Q: The target is an integrase domain-containing protein from Gammaproteobacteria, possibly a single domain of it: MGTRIDNFARAAREGTGRGSHATREARLSQFKDLSRYLDEKNIQVREPKFLTPKHVAGYVKDLQERGISPGSIQNRLATIRAAWRGAGCEKCDEFASKTNAELGADPRSRLGTKEAMSEDRYSQARADLLSANRTPEAAALELQRSLGLRLQEALRSPESLKNWERDLKAGRAVKVALGTKGGRPREVRPADRERALRAVQEARKLAGRGHLVRGASGTLKSAYDRLSNSYRAVGLGGREASHSVRYAFAREQFKSYVEQGHTQAEARA

The starting design is a 73-residue minibinder: SKKGLLKLYLNILAMMADVELAKKYLDKIDEVDDLTEQEGYELVKEAYEDFEEKNGHSSEIEKMFNTIKEIFQ

A model of the two together, with the target as the first chain:
Amino acid sequence: MGTRIDNFARAAREGTGRGSHATREARLSQFKDLSRYLDEKNIQVREPKFLTPKHVAGYVKDLQERGISPGSIQNRLATIRAAWRGAGCEKCDEFASKTNAELGADPRSRLGTKEAMSEDRYSQARADLLSANRTPEAAALELQRSLGLRLQEALRSPESLKNWERDLKAGRAVKVALGTKGGRPREVRPADRERALRAVQEARKLAGRGHLVRGASGTLKSAYDRLSNSYRAVGLGGREASHSVRYAFAREQFKSYVEQGHTQAEARA
Amino acid sequence: SKKGLLKLYLNILAMMADVELAKKYLDKIDEVDDLTEQEGYELVKEAYEDFEEKNGHSSEIEKMFNTIKEIFQ
Repeated sequence: MGTRIDNFARAAREGTGRGSHATREARLSQFKDLSRYLDEKNIQVREPKFLTPKHVAGYVKDLQERGISPGSIQNRLATIRAAWRGAGCEKCDEFASKTNAELGADPRSRLGTKEAMSEDRYSQARADLLSANRTPEAAALELQRSLGLRLQEALRSPESLKNWERDLKAGRAVKVALGTKGGRPREVRPADRERALRAVQEARKLAGRGHLVRGASGTLKSAYDRLSNSYRAVGLGGREASHSVRYAFAREQFKSYVEQGHTQAEARA
Repeated sequence: SKKGLLKLYLNILAMMADVELAKKYLDKIDEVDDLTEQEGYELVKEAYEDFEEKNGHSSEIEKMFNTIKEIFQ
């Protein structure tokens, strides 16, 4: 076991270029953990030339399951690449050229990872709705993004939009009372007040009697089905996709709260 | 306030799909009127660890927790 660690450390030292940031002590600690993993999986690899990308992908998964940060994982991968380069074999050079994603550190490949919708993906979905002549649906989506609304809350927004516009102009929280889970009202103070105000103003231009999006029968169910189907058509279907717009709002609220961390923060999303 | 930040984080966990876990820890924070900042932080750390054990890793949830950890140091 000490011989394995020494083999890897020696190779990494010889393979270290100007881009390596790990100290000698850090490299030894990282190889001790790799050695533990290889032993636990009964993997009989004693030298870097026998370590494969498949072995490393398994190790990345182990690190992710233990909650090791993405930055720490990337540092450990850099150390492993240094060991491959130092081993000097033809396959080792090929292995060292693999990206973090090719070695299993791609965020999209992480088990159980949940992410907020990026603004790029959001903007494309909104543009697709507008191109499909789904302007009320695009307005509903922007209300969800800018105020953290549930789908049903956006559909029932017309009765509230005048009050929301008034409150947002005054810098006050808005009250979400219709369509809420369990019927419980809540207050929302959006971090991006101007975005929320614009969303409300655009929705007011479209709102008439009833729901913001109108289904074939005029019922809430038909409106819900129309809006949900329109979202699915632009790639917003599925449980994780239906959450990611509201999570983007929540991430924005968290970031704003932290930036105000030495002052009073009044609103909770 | 630092207590407010802890409650915001727990509400984000509820949004991510674990309403029951989030409610458990929100109730614990609200039960103690004289909860110290360190005690509140320890409850949220436990909630984060329970969330990842049950629901798997999320880089964004971890990043937010690390921000909380730095603030409470």

How does it sit?

A: Binder helices 1 and 4 lie against a helical stretch of the target. L5, L8, I12, M64, T67 and I68 gather around target F254, while binder E60 forms a salt bridge with target R251. Throughout, residues numbered above 100 are the target's, and the rest are the binder's. All structures and outcomes are computed, with each effect coming from a comparison of modelled interfaces rather than a measurement.

Q: L5 in helix 1 rests on F254 and Y257, and I68 in helix 4 on F254. What is the predicted verdict on L5F with I68A?

A: Unfavourable; predicted binding falls sharply, and no reliable pose emerges. Adding bulk on one side of F254 while removing it on the other may spoil the fit.

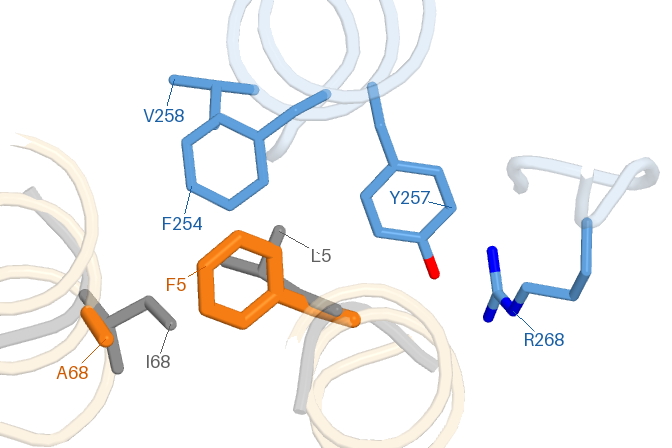
L5F and I68A on the earlier pose near F254 and Y257, with old side chains gray, new ones orange and target residues blue. These views use one predicted model apiece and draw its polar contacts as dashes; some don't hold up in repeat predictions, and the text doesn't count them.

Q: Y9 in helix 1 grazes F254, and E60 in helix 4 contacts Y247 and R251. What's the likely effect of Y9P with E60D?

A: Likely a large loss in binding, with the binder's placement uncertain. Proline could disrupt helix 1, and the shorter aspartate may fit its site less well.

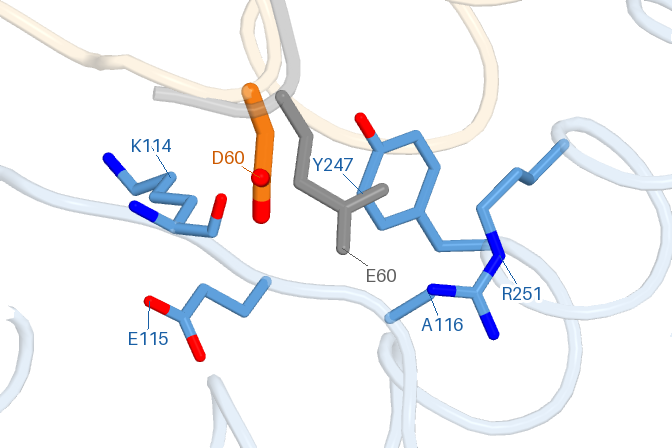
E60D on the earlier pose, near target Y247 and R251.

Q: M15 in helix 1 lies against R246 and A250, while E42 in helix 3 has no lasting target contact. Is predicted binding preserved with M15T and E42Q?

A: Preserved and greatly improved, making this the running best. The pose shifts, the backbone of T15 hydrogen-bonds to R150 and R246, and M16, L26 and M64 gain packing. Q42 stays off the interface. A smaller residue at 15 may let the helix settle closer, though the two replacements are not separated.

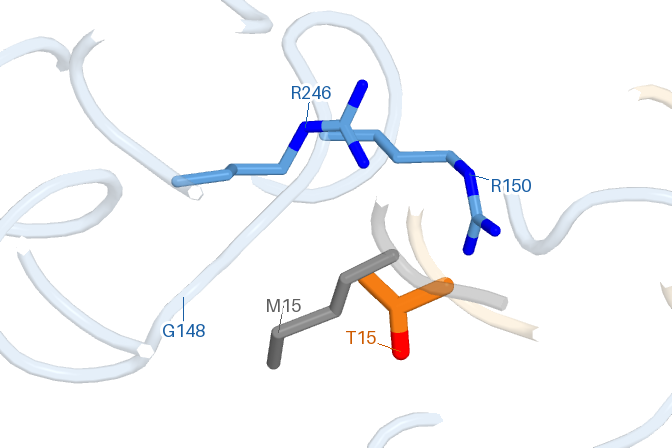
M15T near target G148, R150 and R246, with the old binder laid onto the new pose.

Q: K23 in helix 2 brushes R184, and the backbone of N55 in helix 3 hydrogen-bonds to K114. What happens in the prediction with K23N and N55Q?

A: Binding improves, and both join the running best. N23 packs against R184 and hydrogen-bonds to the backbones of G182 and R184, while N11 bonds to the backbone of E187. Q55 loses its contact, and T15 its bond to R150. Removing a positive charge beside an arginine plausibly helps.

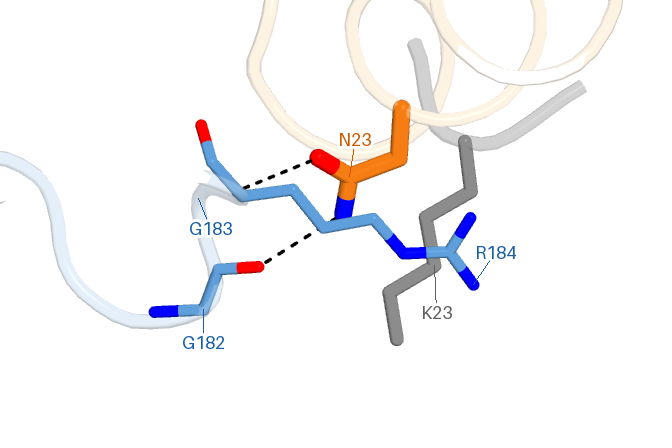
K23N beside target G182, G183 and R184.

Q: L5 sits on F254 and Y257, and loop residue S58 on Y247. Up, down or flat: predicted binding after L5Y with S58R?

A: Down, steeply, with no dependable pose. Either larger side chain could crowd its site, and arginine adds positive charge near an already basic surface.

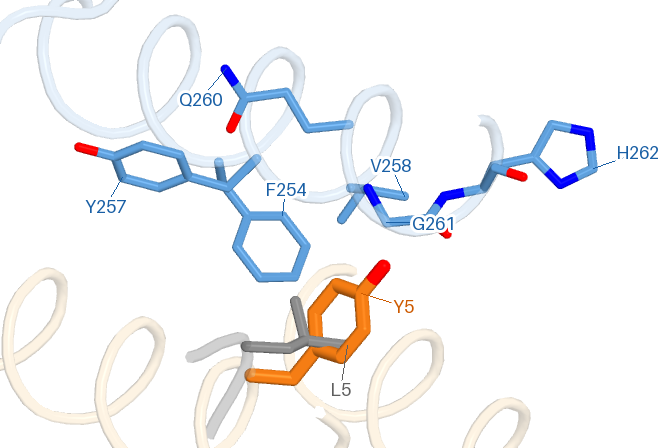
L5Y near target F254, Y257 and V258.

Q: In helix 1, G4 just reaches Y257, and the backbone of A14 hydrogen-bonds to R150. Is G4E with A14L a predicted gain, loss or neutral?

A: A large loss. E4 packs against Y257, but L14 only skims R150. The N11–E187 and N23–G182 bonds disappear, as does V19's packing on T180. Leucine may be too bulky for a close approach to these target loops.

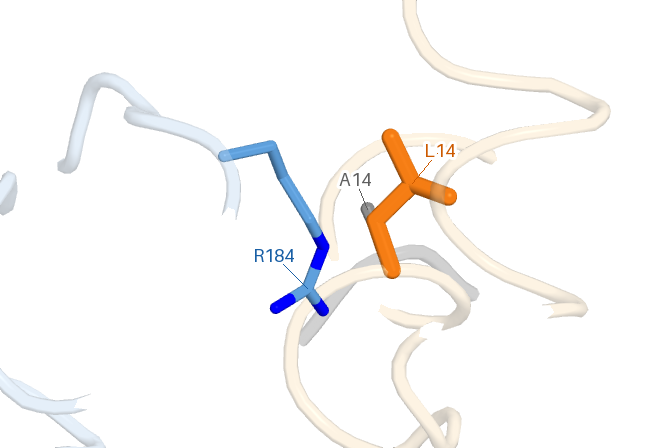
A14L with target R184.

Q: K54 in helix 3 makes no steady contact, and I68 touches F254. What verdict do the predictions give K54E with I68L?

A: Neutral; binding is flat, and neither is kept. E54 stays clear of the target, L68 still meets F254, and V19 picks up R150. A similarly sized hydrophobic residue seems adequate at 68.

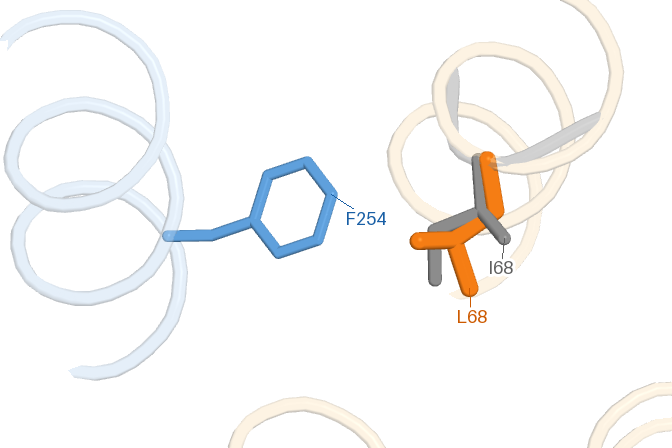
I68L beside target F254, with the old binder laid onto the new pose.

Q: L5 covers F254 and Y257, whereas S59 in helix 4 has no regular partner. What's the likely effect of L5A with S59E?

A: Likely a heavy loss in binding. A5 still contacts Y257 but misses F254, E59 lands near the like-charged E115, and N11 loses E187. Lost packing and repulsion could both contribute, despite new L8–F254 and D30–R184 contacts.

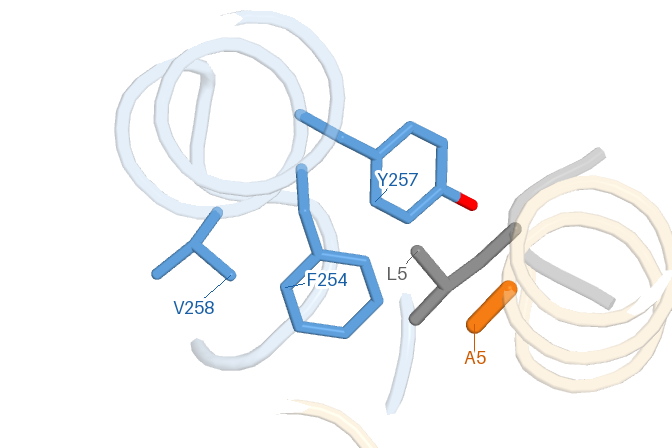
L5A near target F254, Y257 and V258.

Q: Now L5Q, at that same aromatic pair, comes with A22F in helix 2, where alanine scarcely reaches R150. Is binding expected to be preserved?

A: No, it's reduced, and the modelled pose is different. Q5 lies against E266, and F22 finds no steady partner. Polar glutamine probably suits the aromatic patch less well than leucine.

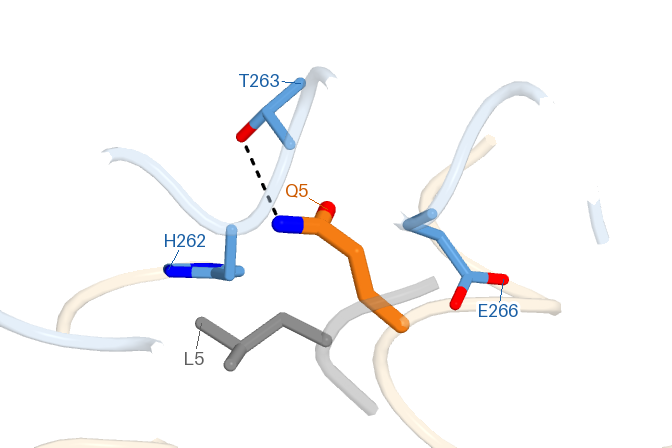
L5Q near target H262, T263 and E266, with the old binder laid onto the new pose.

Q: The backbone of A14 bonds to R150, and V19 in helix 2 rests on T180 and G182. What happens to predicted binding with A14G and V19P?

A: It gets much weaker. The pose shifts, G14 hardly meets R150, and P19 packs against K181. The N11–E187, A17–R150 and N23–G182 bonds go too. Glycine may loosen the end of helix 1, though proline could also be responsible.

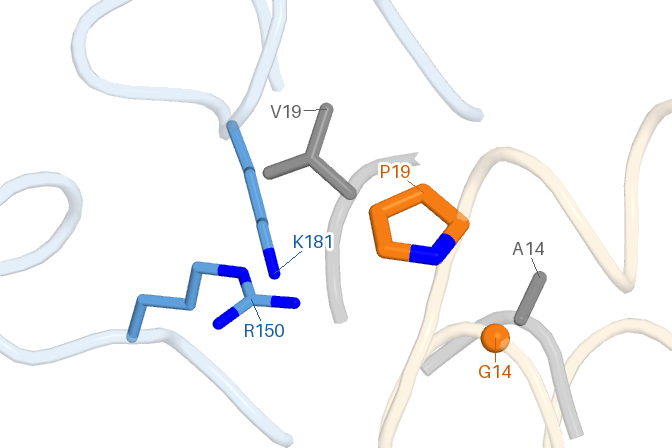
V19P and A14G near target R150 and K181, with the old binder laid onto the new pose.

Q: Neither Q38 nor Q42 in helix 3 holds a contact with the target. Up, down or flat in the prediction after Q38E with Q42E?

A: Far down, with no convincing pose. The contacts don't explain it. Since Q42E undoes an earlier replacement, it does caution against crediting that earlier gain to M15T alone.

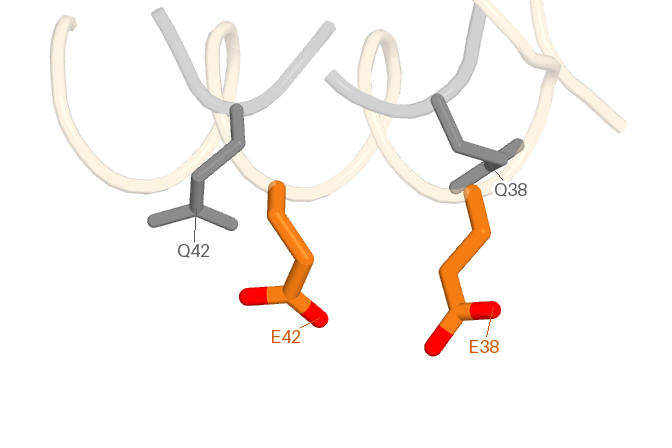
Q38E and Q42E, with no target residue close enough to draw.

Q: V19 touches T180 and G182, while D34, also in helix 2, has no stable contact. How would you label V19P with D34S for predicted binding?

A: Gain, and both enter the running best. P19 nestles against R150, T180 and K181, N23 adds packing on G183, and S34 stays away from the target. Proline often suits the start of a helix, and its ring may fit these loops. This also makes A14G the likelier culprit in the earlier pairing.

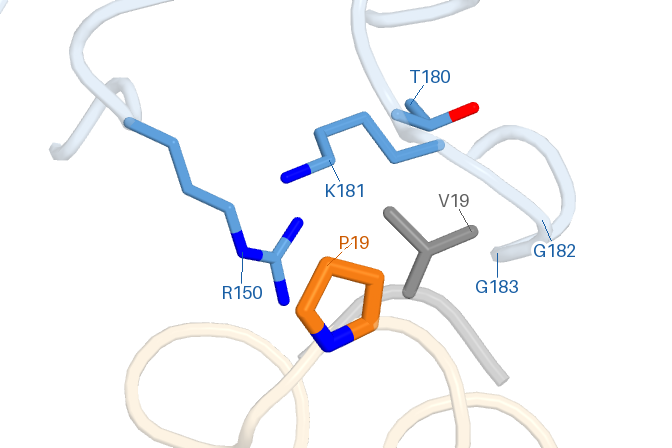
V19P among target R150, T180, K181, G182 and G183.

Q: In helix 4, E60 packs against E115, A116 and Y247, bonds to the A116 backbone and pairs with R251. M64 contacts A250, R251 and F254. Your predicted verdict on E60D with M64Y?

A: Strongly unfavourable. In a shifted pose, D60 keeps the salt bridge but loses its other contacts and sits near the negative E115. Y64 retains only F254. Glutamate's reach and methionine's flexibility may both matter here.

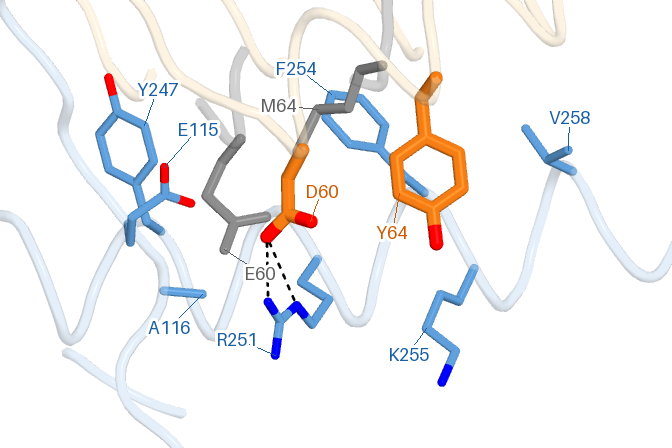
E60D and M64Y near target E115, A116, Y247, R251 and F254.

Q: N23 bonds to the G182 and R184 backbones and packs against G183 and R184. E46 in helix 3 has no persistent contact. What's the likely effect of N23S with E46D?

A: Likely no real change in binding, so the running best stands. The pose shifts, S23 only grazes the loop, and D46 remains uninvolved. P19 loses T180, while Q55 gains a backbone bond to K114. Asparagine's hydrogen bonds appear dispensable.

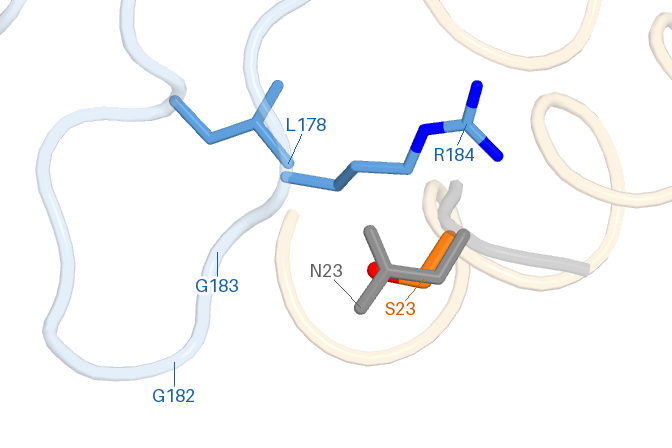
N23S beside target G182, G183 and R184.

Q: Y9 lightly touches F254, and N23 holds that same loop. Is predicted binding preserved with Y9F and N23D?

A: Yes, essentially preserved, and neither is adopted. F9 remains peripheral. D23 keeps the packing and the bond to R184's backbone, but not the one to G182. Elsewhere, a D30–R184 salt bridge and bonds to K114 appear, while P19–T180 and the E60–A116 bond go. Position 23 seems to accept several small polar residues.

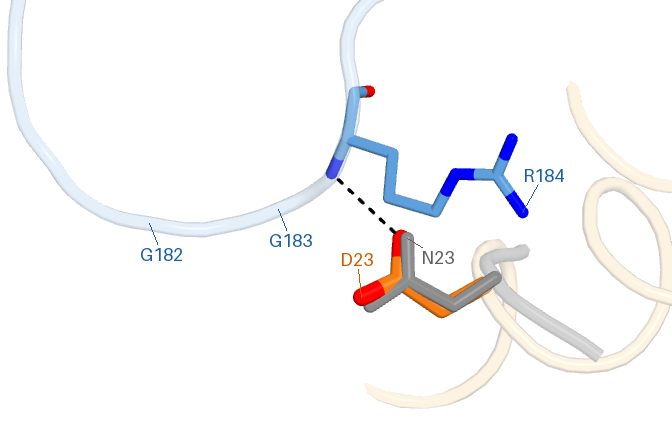
N23D beside target G182, G183 and R184.

Q: T15 packs against G148 and bonds through its backbone to R246. L26 in helix 2 lies on R184 and R186. What happens to modelled binding with T15V and L26Y?

A: It gets far weaker, and the pose moves. V15 makes backbone bonds to R150 and R246, but Y26 loses R186. A14 and A17 let go of R150, and N11 of E187. Either replacement might unseat this network.

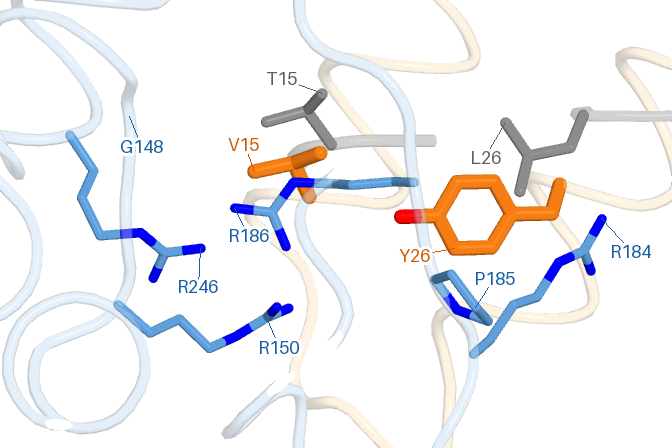
T15V and L26Y near target G148, R150, R184, R186 and R246.

Q: Take T15V, at its G148 and R246 site, with A17P, where the loop backbone bonds to R150. Is predicted binding up, down or flat?

A: Down, by a lot. The pose shifts, V15 packs against R246 and Y247, and P17 has no steady contact. N11–E187, P19–T180 and N23–G182 are lost. Proline may distort the turn, but both valine variants fare badly, suggesting that threonine's polarity matters, although no contact shows why.

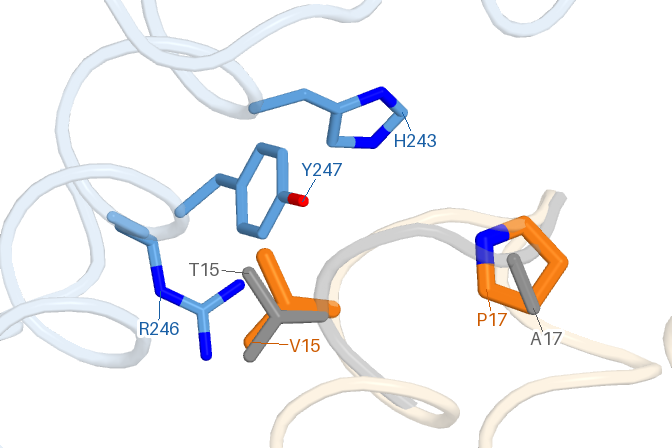
T15V near target H243, R246 and Y247, with the old binder laid onto the new pose.

Q: Which design is best overall?

A: The one carrying M15T, V19P, K23N, D34S, E42Q and N55Q. It is predicted to bind far better than the start, with a confidently modelled interface.

Its sequence is: SKKGLLKLYLNILATMADPELANKYLDKIDEVDSLTEQEGYQLVKEAYEDFEEKQGHSSEIEKMFNTIKEIFQ

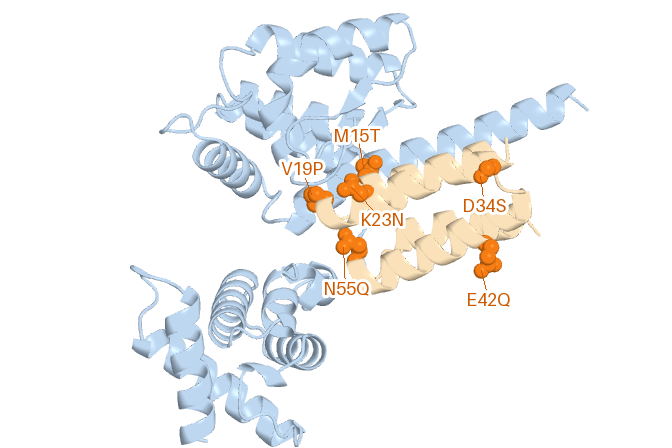
The whole final complex, with the target pale blue, the binder pale orange and side chains that differ from the start as orange spheres.

Q: What does this target want from a binder?

A: The predictions favor hydrophobic cover for the helix bearing Y247, A250, F254 and Y257, supplied by L5, L8, I12, M16, I61, M64 and I68. Leucine fares best at 5, and either leucine or isoleucine serves at 68. Glutamate at 60 reaches both R251 and the A116 backbone.

Around R150 and the T180–E187 stretch, they favor compact residues that let backbones meet: alanine at 14 and 17, threonine at 15, proline at 19 and a small polar residue at 23. N11 bonds to E187's backbone, L26 rests on R184 and R186, and D18 and D27 pair with R239 and R184.

Since the replacements come in pairs, individual blame is tentative. Still, the predictions argue against bulk or glycine at 14, valine at 15, proline at 9 or 17, tyrosine at 26 or 64, aspartate at 60, and extra negative charge beside E115 or at 38 and 42.